The starting design is an antibody Fv set against a largely helical face of a bacterial response regulatory domain-containing protein. All structures and binding outcomes here are computed predictions, and none comes from an experiment.

Target: MNTQRKTKKTKILIVDDDFDYLLQQKLILEAEGHEVITAENESQAKEIINTQDFDLAIVDLMMEDMDSGFILSYEIKKKHPLTPVIIVTAVKSQTGFSFESITQEEKKWIKADLILAKPVRAEQILKEIQKLQAA

Starting design: VH: EVQLVQSGAEVKKPGSSVKVSCKASGGNFGDYFISWVRQAPGQGLEWMGVIAPIFGDTNYAQKFQGRVTITADESTSTAYMELSSLRSEDTAVYYCARSPPSGFSLAFDYWGQGTLVTVSS VL: NFMLTQPHSVSESPGKTVTISCTRSSGSIRSKYLQWYQQRPGSAPTTVIYEGSKRPSGVPDRFSGSIDSSSNSASLTISGLKTEDEADYYCQSYERIIFRAVFGGGTKLTVL

Folding the sequences together gives this model.
């Protein structure tokens, strides 16, 4: 049942090991008329990447490994070269990972279009979807 | 069946360049990475660099930065390694090696037969 | 950058067990990113252990690999030594995102 339609439907992959976060984002985005696919880990995400198409991917950086989001962004671009990829990460010292230690040569292996700090609010996600639909 | 076949032995003069080829068969060439590894006579294995053929991205060991160029041609399923400004200490067997088609691995599962490059005056 | 250090040589009699060590100089050694290769004279290397302890098809179960986090080292253990095991053995490790690999200096195994 469509109660409100504002824009074109977008199919969104969200990958994060925080189930409550996934459910919250799914509900908000579906209320705006989008289709959301969720994955809780790298293995589930890779299966979706290999079997389905989607218009946007939002991938948590640190899941099973501290570089899981970088690996997934590469796999998404390999299979879906035109699909935008957003990596989300905790920016505080508790992450243990430093982008300053990665050289410019090594950064080219990171296939993310945008990197955002957690927590990512629904308004930010909706804004990025709006940018995709204006293109 | 996966197979990596390299070009034949070469004899080069100091100061010149050499380009070694590595033709892959079996599997999808764009799905896996190709590394180059050398071994001087009586010495150990030394990793030189890697290419991801699908995007053309490379990384080189610091020792070879500026002298090595690794390229790939998806249409022929062939990787190349070019080493410039050759010296006698570059005399070695040069191997190509393949990583499995997953997960940013440099765990080599198949090796080429090796190409002897001799640098002598 | 890190280094992998191996003994230059080891020897042991047929039927016995040998262990070859591989110590990482900086950063933690992790099984997921650690391999062992065997190289017989005149031949290309072949994989005997990958991901710290896994054997490719065709590699006998007398070859085993392990990690010791306290010493920051890996070990290749070959039991029931055969004369055909006489070869050079290299450990190798890498890191995913920086996408660089390092070989150990190699260990010559002699079976007397």
């Amino acid at each position: 049942m469509n109660t409100q339609r504002k824009t074109k439907k977008t199919k969104i992959l969200i990958v994060d090991d925080d189930f409550d976060y996934l459910l919250q984002q799914k509900l908000i985005l579906e209320a705006e008329g989008h289709e959301v696919i969720t994955a809780e880990n790298e293995s589930q995400a890779k299966e979706i990447i290999n079997t389905q198409d989607f218009d946007l991917a939002i991938v948590d950086l640190m899941m099973e490994d501290m570089d899981s989001g970088f690996i997934l962004s590469y796999e998404i671009k390999k299979k879906h070269p035109l699909t935008p990829v957003i990596i989300v990460t905790a920016v505080k010292s508790q992450t243990g990972f430093s982008f300053e230690s990665i050289t410019q040569e090594e950064k080219k292996w990171i296939k993310a279009d945008l990197i955002l700090a957690k927590p990512v609010r629904a308004e930010q996600i909706l804004k990025e979807i709006q940018k995709l639909q204006a293109a | 069946e996966v197979q990596l076949v390299q070009s034949g032995a070469e004899v080069k003069k100091p100061g010149s360049s050499v380009k070694v080829s590595c033709k892959a068969s079996g599997g999808n060439f764009g799905d896996y990475f190709i590394s180059w590894v050398r071994q001087a006579p009586g010495q150990g294995l030394e990793w030189m660099g890697v290419i991801a053929p699908i995007f053309g991205d490379t990384n080189y060991a610091q020792k070879f930065q500026g002298r090595v160029t690794i390229t790939a041609d998806e249409s022929t399923s062939t990787a190349y390694m070019e080493l410039s400004s050759l010296r006698s200490e570059d005399t070695a067997v040069y191997y190509c090696a393949r990583s499995p088609p997953s997960g940013f691995s440099l765990a080599f599962d198949y090796w080429g037969q090796g190409t002897l490059v001799t640098v002598s005056s | 950058n890190f280094m992998l250090t191996q003994p230059h040589s080891v020897s042991e009699s047929p039927g016995k067990t040998v262990t070859i060590s591989c110590t990482r100089s900086s950063g933690s050694i992790r099984s997921k990113y650690l391999q062992w290769y065997q190289q017989r004279p005149g031949s290309a290397p072949t994989t005997v252990i990958y991901e710290g302890s896994k054997r490719p098809s065709g590699v006998p179960d007398r070859f085993s690999g392990s990690i010791d986090s306290s010493s920051n080292s890996a070990s290749l253990t070959i039991s029931g030594l055969k004369t055909e095991d006489e070869a050079d053995y290299y450990c190798q490790s890498y890191e995913r995102i920086i996408f660089r690999a390092v070989f150990g200096g190699g260990t010559k195994l002699t079976v007397l």

Residues are numbered sequentially along each chain, not by an antibody scheme. Those marked heavy or light belong to the binder, and all others to the target.

The target's Trp109 is surrounded by heavy Phe33, Ala52, Asp57, Asn59 and Phe104, together with light Phe99. Heavy Phe55 lies against the target's Tyr74, Lys77, Lys78 and Lys111, and heavy Asp57 forms a salt bridge with Lys111. Light Lys32 and Arg96 meet an acidic target loop carrying Asp65 and Asp67. Each variant is compared with the reference, the best design so far, which for now is this one.

With heavy aspartate 31 changed to tryptophan and heavy glycine 103 to isoleucine, the binder is predicted to underperform the reference by a wide margin. Heavy Asp31, in CDR-H1, only grazes Lys78, and heavy Gly103, in CDR-H3, brushes Ile71 and Glu75. The variant cannot be placed reliably, so its contacts are unknown. Both changes add bulk, and a branched side chain may not fit where glycine approaches the helix.

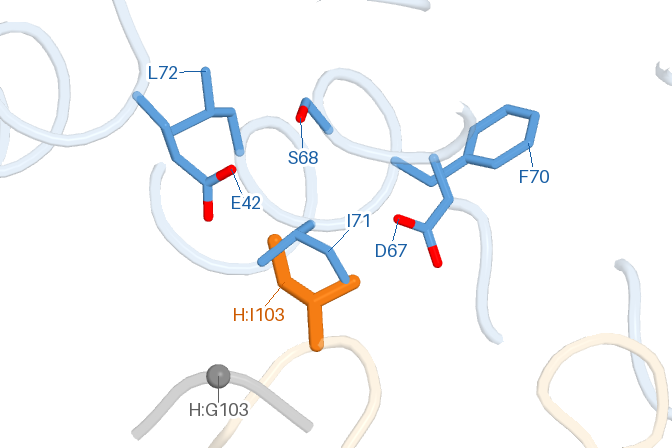
Heavy glycine 103 to isoleucine, laid onto the earlier pose, with the old residue gray, the new one orange and target Glu42, Asp67, Ser68, Phe70, Ile71 and Leu72 blue. Each close-up shows one of several predicted models, with close polar atoms joined by dashes; the text counts only contacts that most of the models share.

When heavy alanine 52 goes to proline and light phenylalanine 99 to leucine, predicted engagement of the target wanes. Both original residues rest against Trp109, from CDR-H2 and CDR-L3 respectively. No dependable pose emerges, but proline could strain its loop, and leucine gives up an aromatic surface that suits tryptophan.

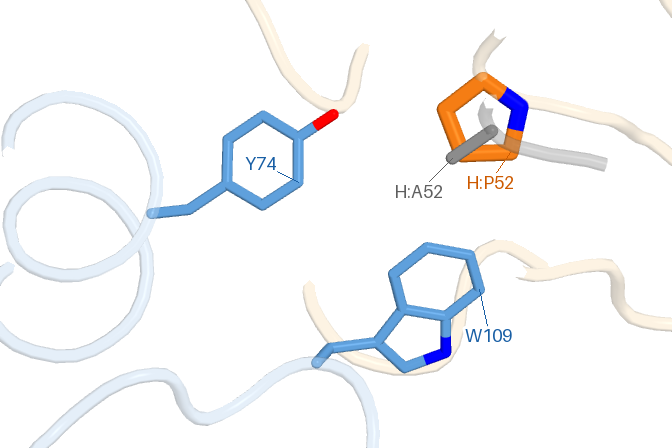
Heavy alanine 52 to proline, beside target Tyr74 and Trp109.

The short version for heavy phenylalanine 55 to glutamate with heavy aspartate 57 to tryptophan: much worse predicted binding. These CDR-H2 changes remove the ring that lies along Tyr74 and the lysines, and the carboxylate that pairs with Lys111. The new arrangement is uncertain. The loop still offers an aromatic and an acid, which suggests that their placement matters.

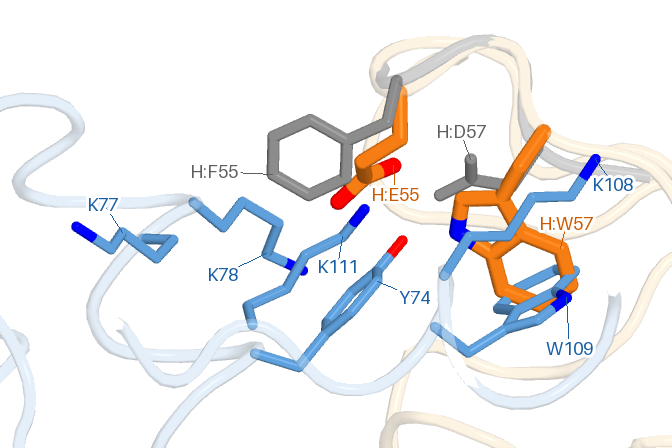
Heavy phenylalanine 55 to glutamate and aspartate 57 to tryptophan, laid onto the earlier pose near target Tyr74, Lys77, Lys78, Trp109 and Lys111.

For light isoleucine 97 to serine and light isoleucine 98 to serine, the computed outcome against the reference is a loss. In CDR-L3, light Ile97 leans on Phe70 and light Ile98 on Glu106. Small, polar serines probably cover this surface poorly, though the modelled pose is too doubtful to confirm it.

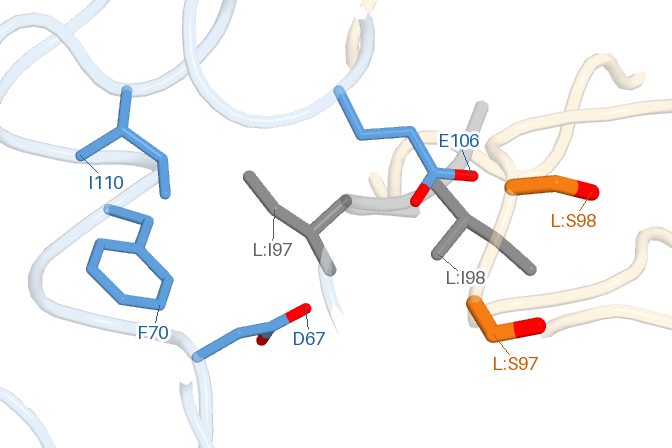
Light isoleucines 97 and 98 to serine, laid onto the earlier pose near target Asp67, Phe70, Glu106 and Ile110.

The complex bearing heavy proline 101 to leucine and heavy serine 102 to glutamate is predicted to be tighter than the reference complex. Neither original CDR-H3 residue holds a steady contact. Heavy Leu101 now packs against Tyr74 and Lys78, while heavy Glu102 just reaches Lys46, Asn50 and Glu75. Tyr74 also gains a hydrogen bond from heavy Asp57 and loses its contact with heavy Phe33. The new leucine packing is a plausible cause, though the two changes cannot be separated. Both are carried forward in the new reference.

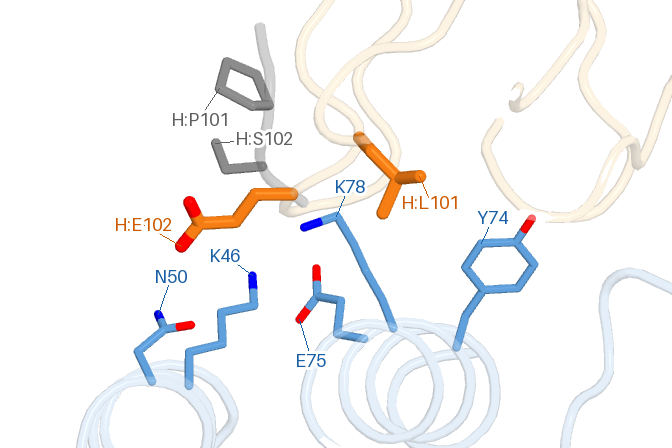
Heavy proline 101 to leucine and serine 102 to glutamate, with the old binder laid onto the new pose, near target Lys46, Asn50, Tyr74, Glu75 and Lys78.

With heavy aspartate 31 changed to serine and light phenylalanine 99 to isoleucine, the binder is expected to underperform the reference. In the updated reference, heavy Asp31 forms a salt bridge with Lys78, which neutral serine hardly reaches. Light Ile99 still meets Trp109, and light Ile98 settles against Glu106. The lost charge pair, the lost ring or both may account for the decline.

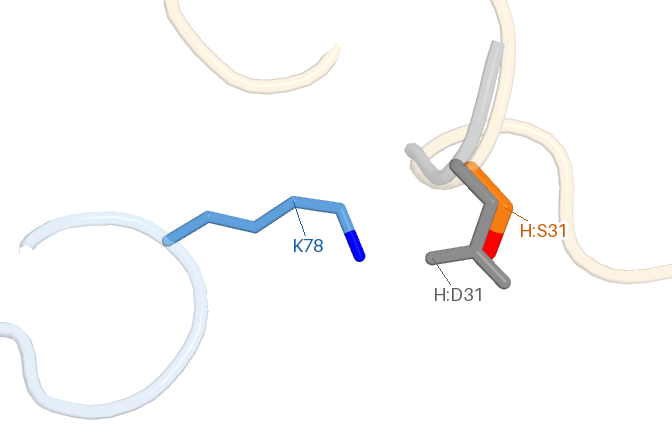
Heavy aspartate 31 to serine, beside target Lys78.

In the variant with heavy aspartate 57 to threonine and light isoleucine 97 to phenylalanine, modelled engagement weakens. Threonine keeps the hydrogen bond to Tyr74 and the packing against Lys108 and Trp109, but loses the salt bridge to Lys111. The new phenylalanine retains isoleucine's contacts and extends to target Ile102, Trp109 and Ile110. Touching more residues is therefore no guarantee of improvement: the missing charge may outweigh it, or the ring may crowd the site.

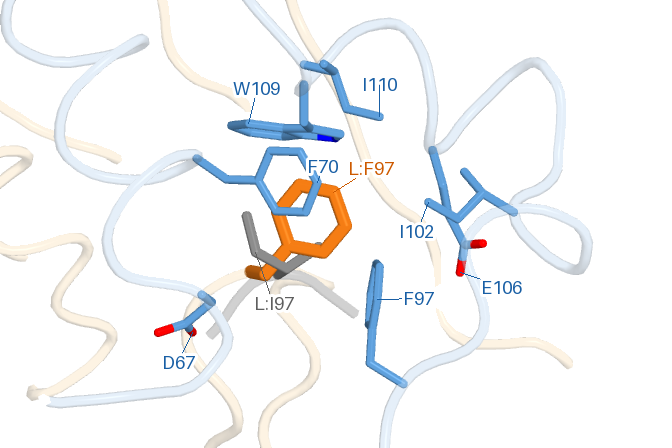
Light isoleucine 97 to phenylalanine, among target Asp67, Phe70, Phe97, Ile102, Trp109 and Ile110.

The short version for heavy phenylalanine 55 to isoleucine with light isoleucine 98 to histidine: far weaker expected binding. Light Ile98 only skims Glu106 in the reference, whereas heavy Phe55 spreads across Tyr74 and the neighboring lysines. The variant has no trustworthy pose. Both replacements of heavy Phe55 accompany large losses, hinting that a flat ring is needed, although each comes with a second change.

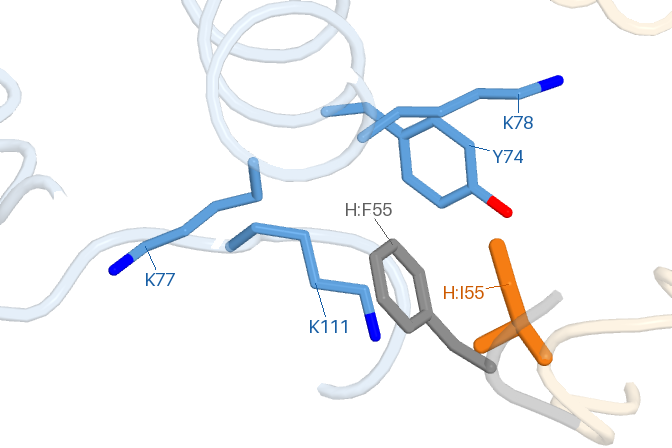
Heavy phenylalanine 55 to isoleucine, beside target Tyr74, Lys77, Lys78 and Lys111.

For heavy isoleucine 54 to leucine and light arginine 30 to glutamine, the predicted result relative to the reference is a loss. Leucine preserves this CDR-H2 position's contact with Lys78, though heavy Leu101 loses its own. In CDR-L1, light Arg30 forms a salt bridge with Asp65, while glutamine finds no lasting partner. The acidic loop probably prefers a positive neighbor.

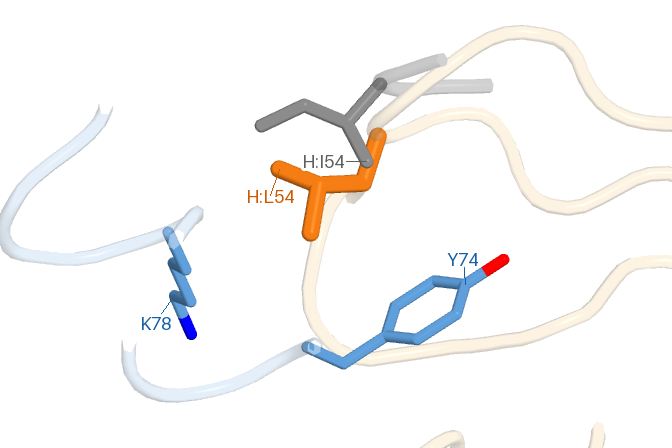
Heavy isoleucine 54 to leucine, near target Tyr74 and Lys78.

The complex bearing heavy aspartate 31 to tyrosine and light arginine 96 to tyrosine is predicted to be much looser. In the reference, light Arg96 reaches from CDR-L3 to pair with Glu42, Asp65 and Asp67 while lying against Ile71, and heavy Asp31 pairs with Lys78. No reliable pose is found, but neutral tyrosines can replace none of these salt bridges, a likely reason for the drop.

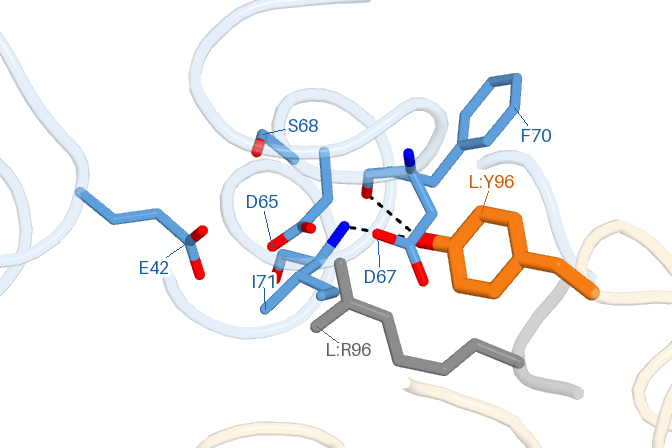
Light arginine 96 to tyrosine, among target Glu42, Asp65, Asp67, Ser68, Phe70 and Ile71.

With heavy valine 50 changed to alanine and heavy isoleucine 54 to leucine, the binder is computed to fall far short of the reference. Heavy Val50 lightly touches Trp109, heavy Ile54 rests on Lys78, and the variant cannot be positioned with confidence. These modest contacts do not explain so large a loss. Since the same leucine keeps a pose in an earlier variant, one guess is that the valine supports the binding site's shape.

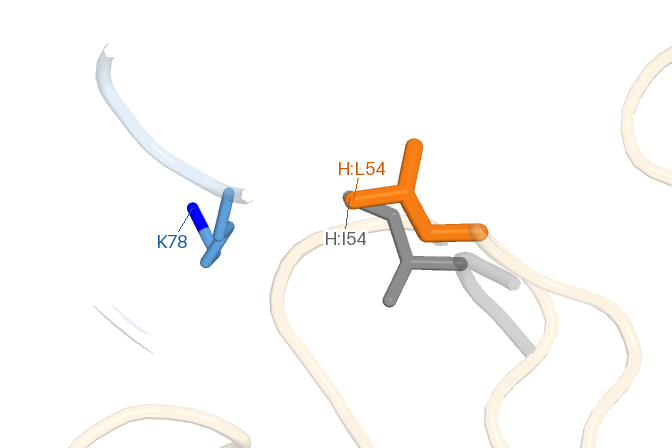
Heavy isoleucine 54 to leucine, beside target Lys78.

When heavy phenylalanine 104 goes to threonine and light arginine 30 to tryptophan, predicted engagement wanes. Heavy Phe104 nestles among Ile71, Tyr74 and Trp109, and the smaller threonine holds on to none of them. Light Trp30 touches Asp65 but offers no charge. The binder shifts, gaining some packing around Tyr74 and Trp109, while light Arg96 loses its salt bridges to Glu42 and Asp65 and heavy Leu101 leaves Lys78. The new packing apparently does not compensate.

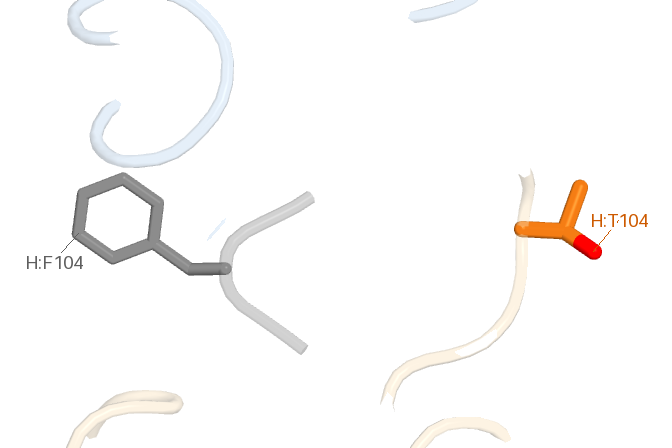
Heavy phenylalanine 104 to threonine, with the old binder laid onto the new pose and no target residue close enough to draw.

The short version for heavy aspartate 109 to glutamate with light isoleucine 98 to phenylalanine: better predicted binding. Heavy position 109, in CDR-H3, has no stable target contact with either acid. Light Phe98, however, packs against target Ile102 and Glu106, where isoleucine merely grazes the latter. Hydrogen bonds also appear from light Tyr33 to Asp65 and from the light Ile97 backbone to Asp67. The ring's longer reach is the most visible explanation, though it is not tested alone. Both changes enter the reference.

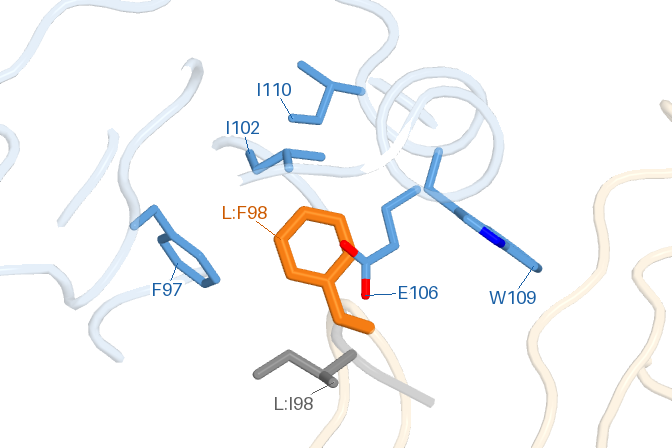
Light isoleucine 98 to phenylalanine, among target Phe97, Ile102, Glu106, Trp109 and Ile110.

For heavy proline 100 to glutamate and heavy leucine 106 to glycine, the computed outcome against the reference is a gain. Neither CDR-H3 position makes steady contact before or after, so direct interactions do not explain it. Elsewhere, heavy Val50 and light Phe98 close onto Trp109, and the light Ile97 backbone hydrogen bond disappears. A more flexible, less bulky loop may let its neighbors seat better. This variant becomes the reference.

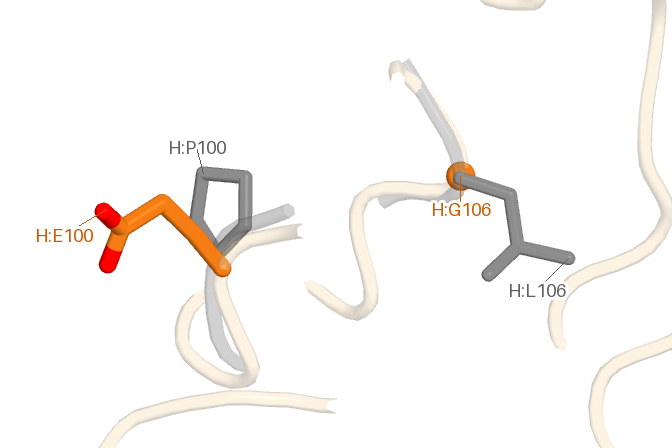
Heavy proline 100 to glutamate and leucine 106 to glycine, with no target residue near enough to show.

The complex bearing heavy glutamate 102 to threonine and heavy glycine 103 to serine is expected to be far looser. By now heavy Glu102 forms a salt bridge with Lys46, and the heavy Gly103 backbone makes a hydrogen bond to Glu75. Their replacements only brush these two target residues. Threonine lacks the charge and reach, and serine may disfavor a backbone shape that glycine allows.

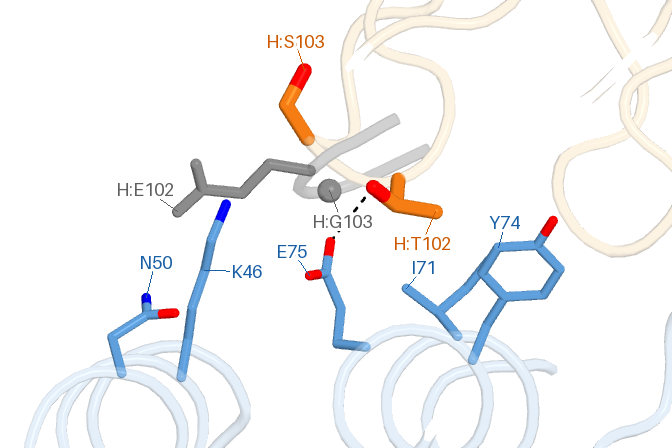
Heavy glutamate 102 to threonine and glycine 103 to serine, near target Lys46, Asn50, Ile71, Tyr74 and Glu75.

With heavy leucine 101 changed to aspartate and light serine 31 to glycine, the binder is predicted to perform about like the reference. Aspartate still packs against Tyr74 and Lys78, adding a hydrogen bond to the first and a salt bridge to the second. Light position 31 has no steady contact either way. Heavy Phe33 and Ala52 gain contact with Tyr74, but heavy Asp57 loses its hydrogen bond there and light Phe99 leaves Trp109. These effects may cancel, and the reference stays as it is.

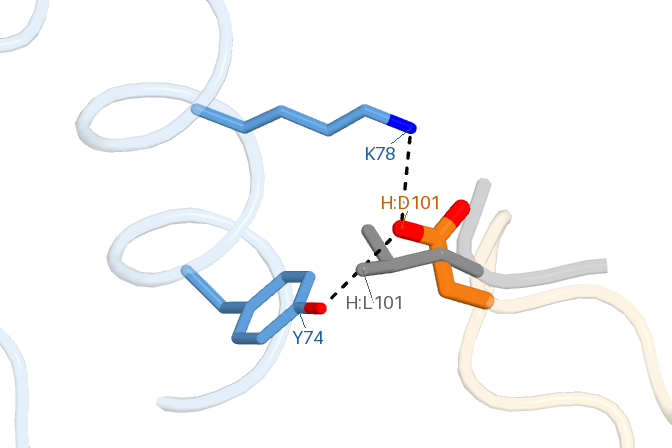
Heavy leucine 101 to aspartate, beside target Tyr74 and Lys78.

In the variant with heavy alanine 52 to proline and heavy glutamate 102 to threonine, modelled engagement declines. Proline keeps the contact with Trp109 and adds Tyr74, while threonine gives up the Lys46 salt bridge and scarcely reaches Glu75. Heavy Phe104 and light Phe98 pick up Phe70, with the latter leaving Ile110. The lost salt bridge is a reasonable suspect, but each change also appears in an earlier losing variant, so neither can be singled out.

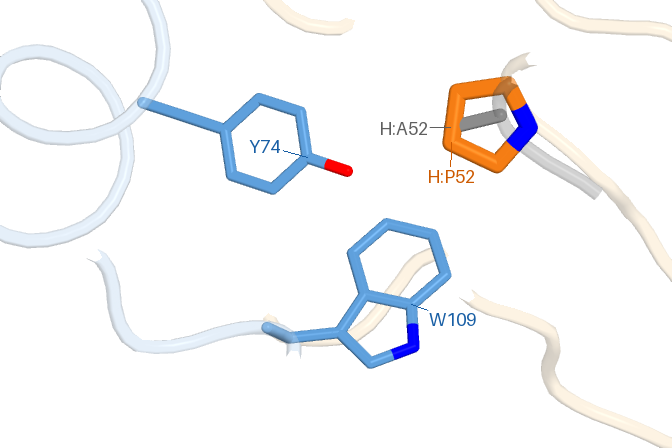
Heavy alanine 52 to proline, near target Tyr74 and Trp109.

The best design overall carries heavy proline 100 to glutamate, proline 101 to leucine, serine 102 to glutamate, leucine 106 to glycine and aspartate 109 to glutamate, plus light isoleucine 98 to phenylalanine. It is predicted to bind far better than the start, with a confidently modelled interface.

Final design: VH: EVQLVQSGAEVKKPGSSVKVSCKASGGNFGDYFISWVRQAPGQGLEWMGVIAPIFGDTNYAQKFQGRVTITADESTSTAYMELSSLRSEDTAVYYCARSELEGFSGAFEYWGQGTLVTVSS VL: NFMLTQPHSVSESPGKTVTISCTRSSGSIRSKYLQWYQQRPGSAPTTVIYEGSKRPSGVPDRFSGSIDSSSNSASLTISGLKTEDEADYYCQSYERIFFRAVFGGGTKLTVL

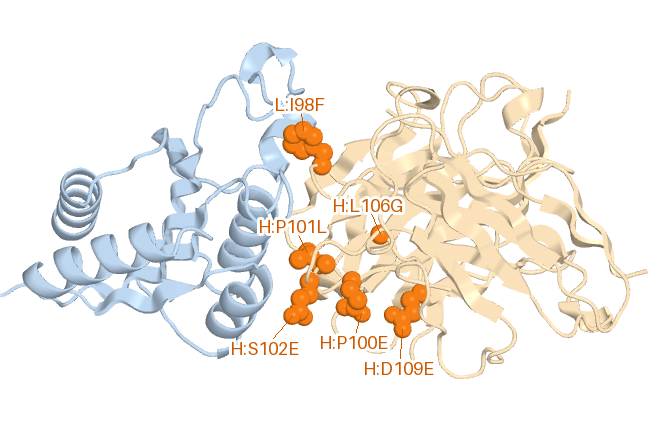
The whole final complex, with the target pale blue, the binder pale orange and side chains that differ from the start as orange spheres.

Because the changes come in pairs, preferences at single positions remain inferences. The predictions favor aromatic cover around the target's Tyr74 and Trp109, from phenylalanines at heavy 55 and 104 and light 98 and 99, supported by smaller nonpolar side chains at heavy 50, 52 and 54 and light 97. Around that core they favor matched charges: acids at heavy 31, 57 and 102 for target Lys78, Lys111 and Lys46 respectively, and arginines at light 30 and 96 for the acidic patch around Asp65.

In CDR-H3, heavy 101 appears to accept leucine or aspartate against Tyr74 and Lys78, heavy 103 is best left as glycine, and glutamate at heavy 100 with glycine at heavy 106 seems to help indirectly. The predictions argue against neutralizing the charged partners, trading the core rings for smaller or polar side chains, placing proline at heavy 52, and adding bulk where the CDR-H3 backbone meets the helix.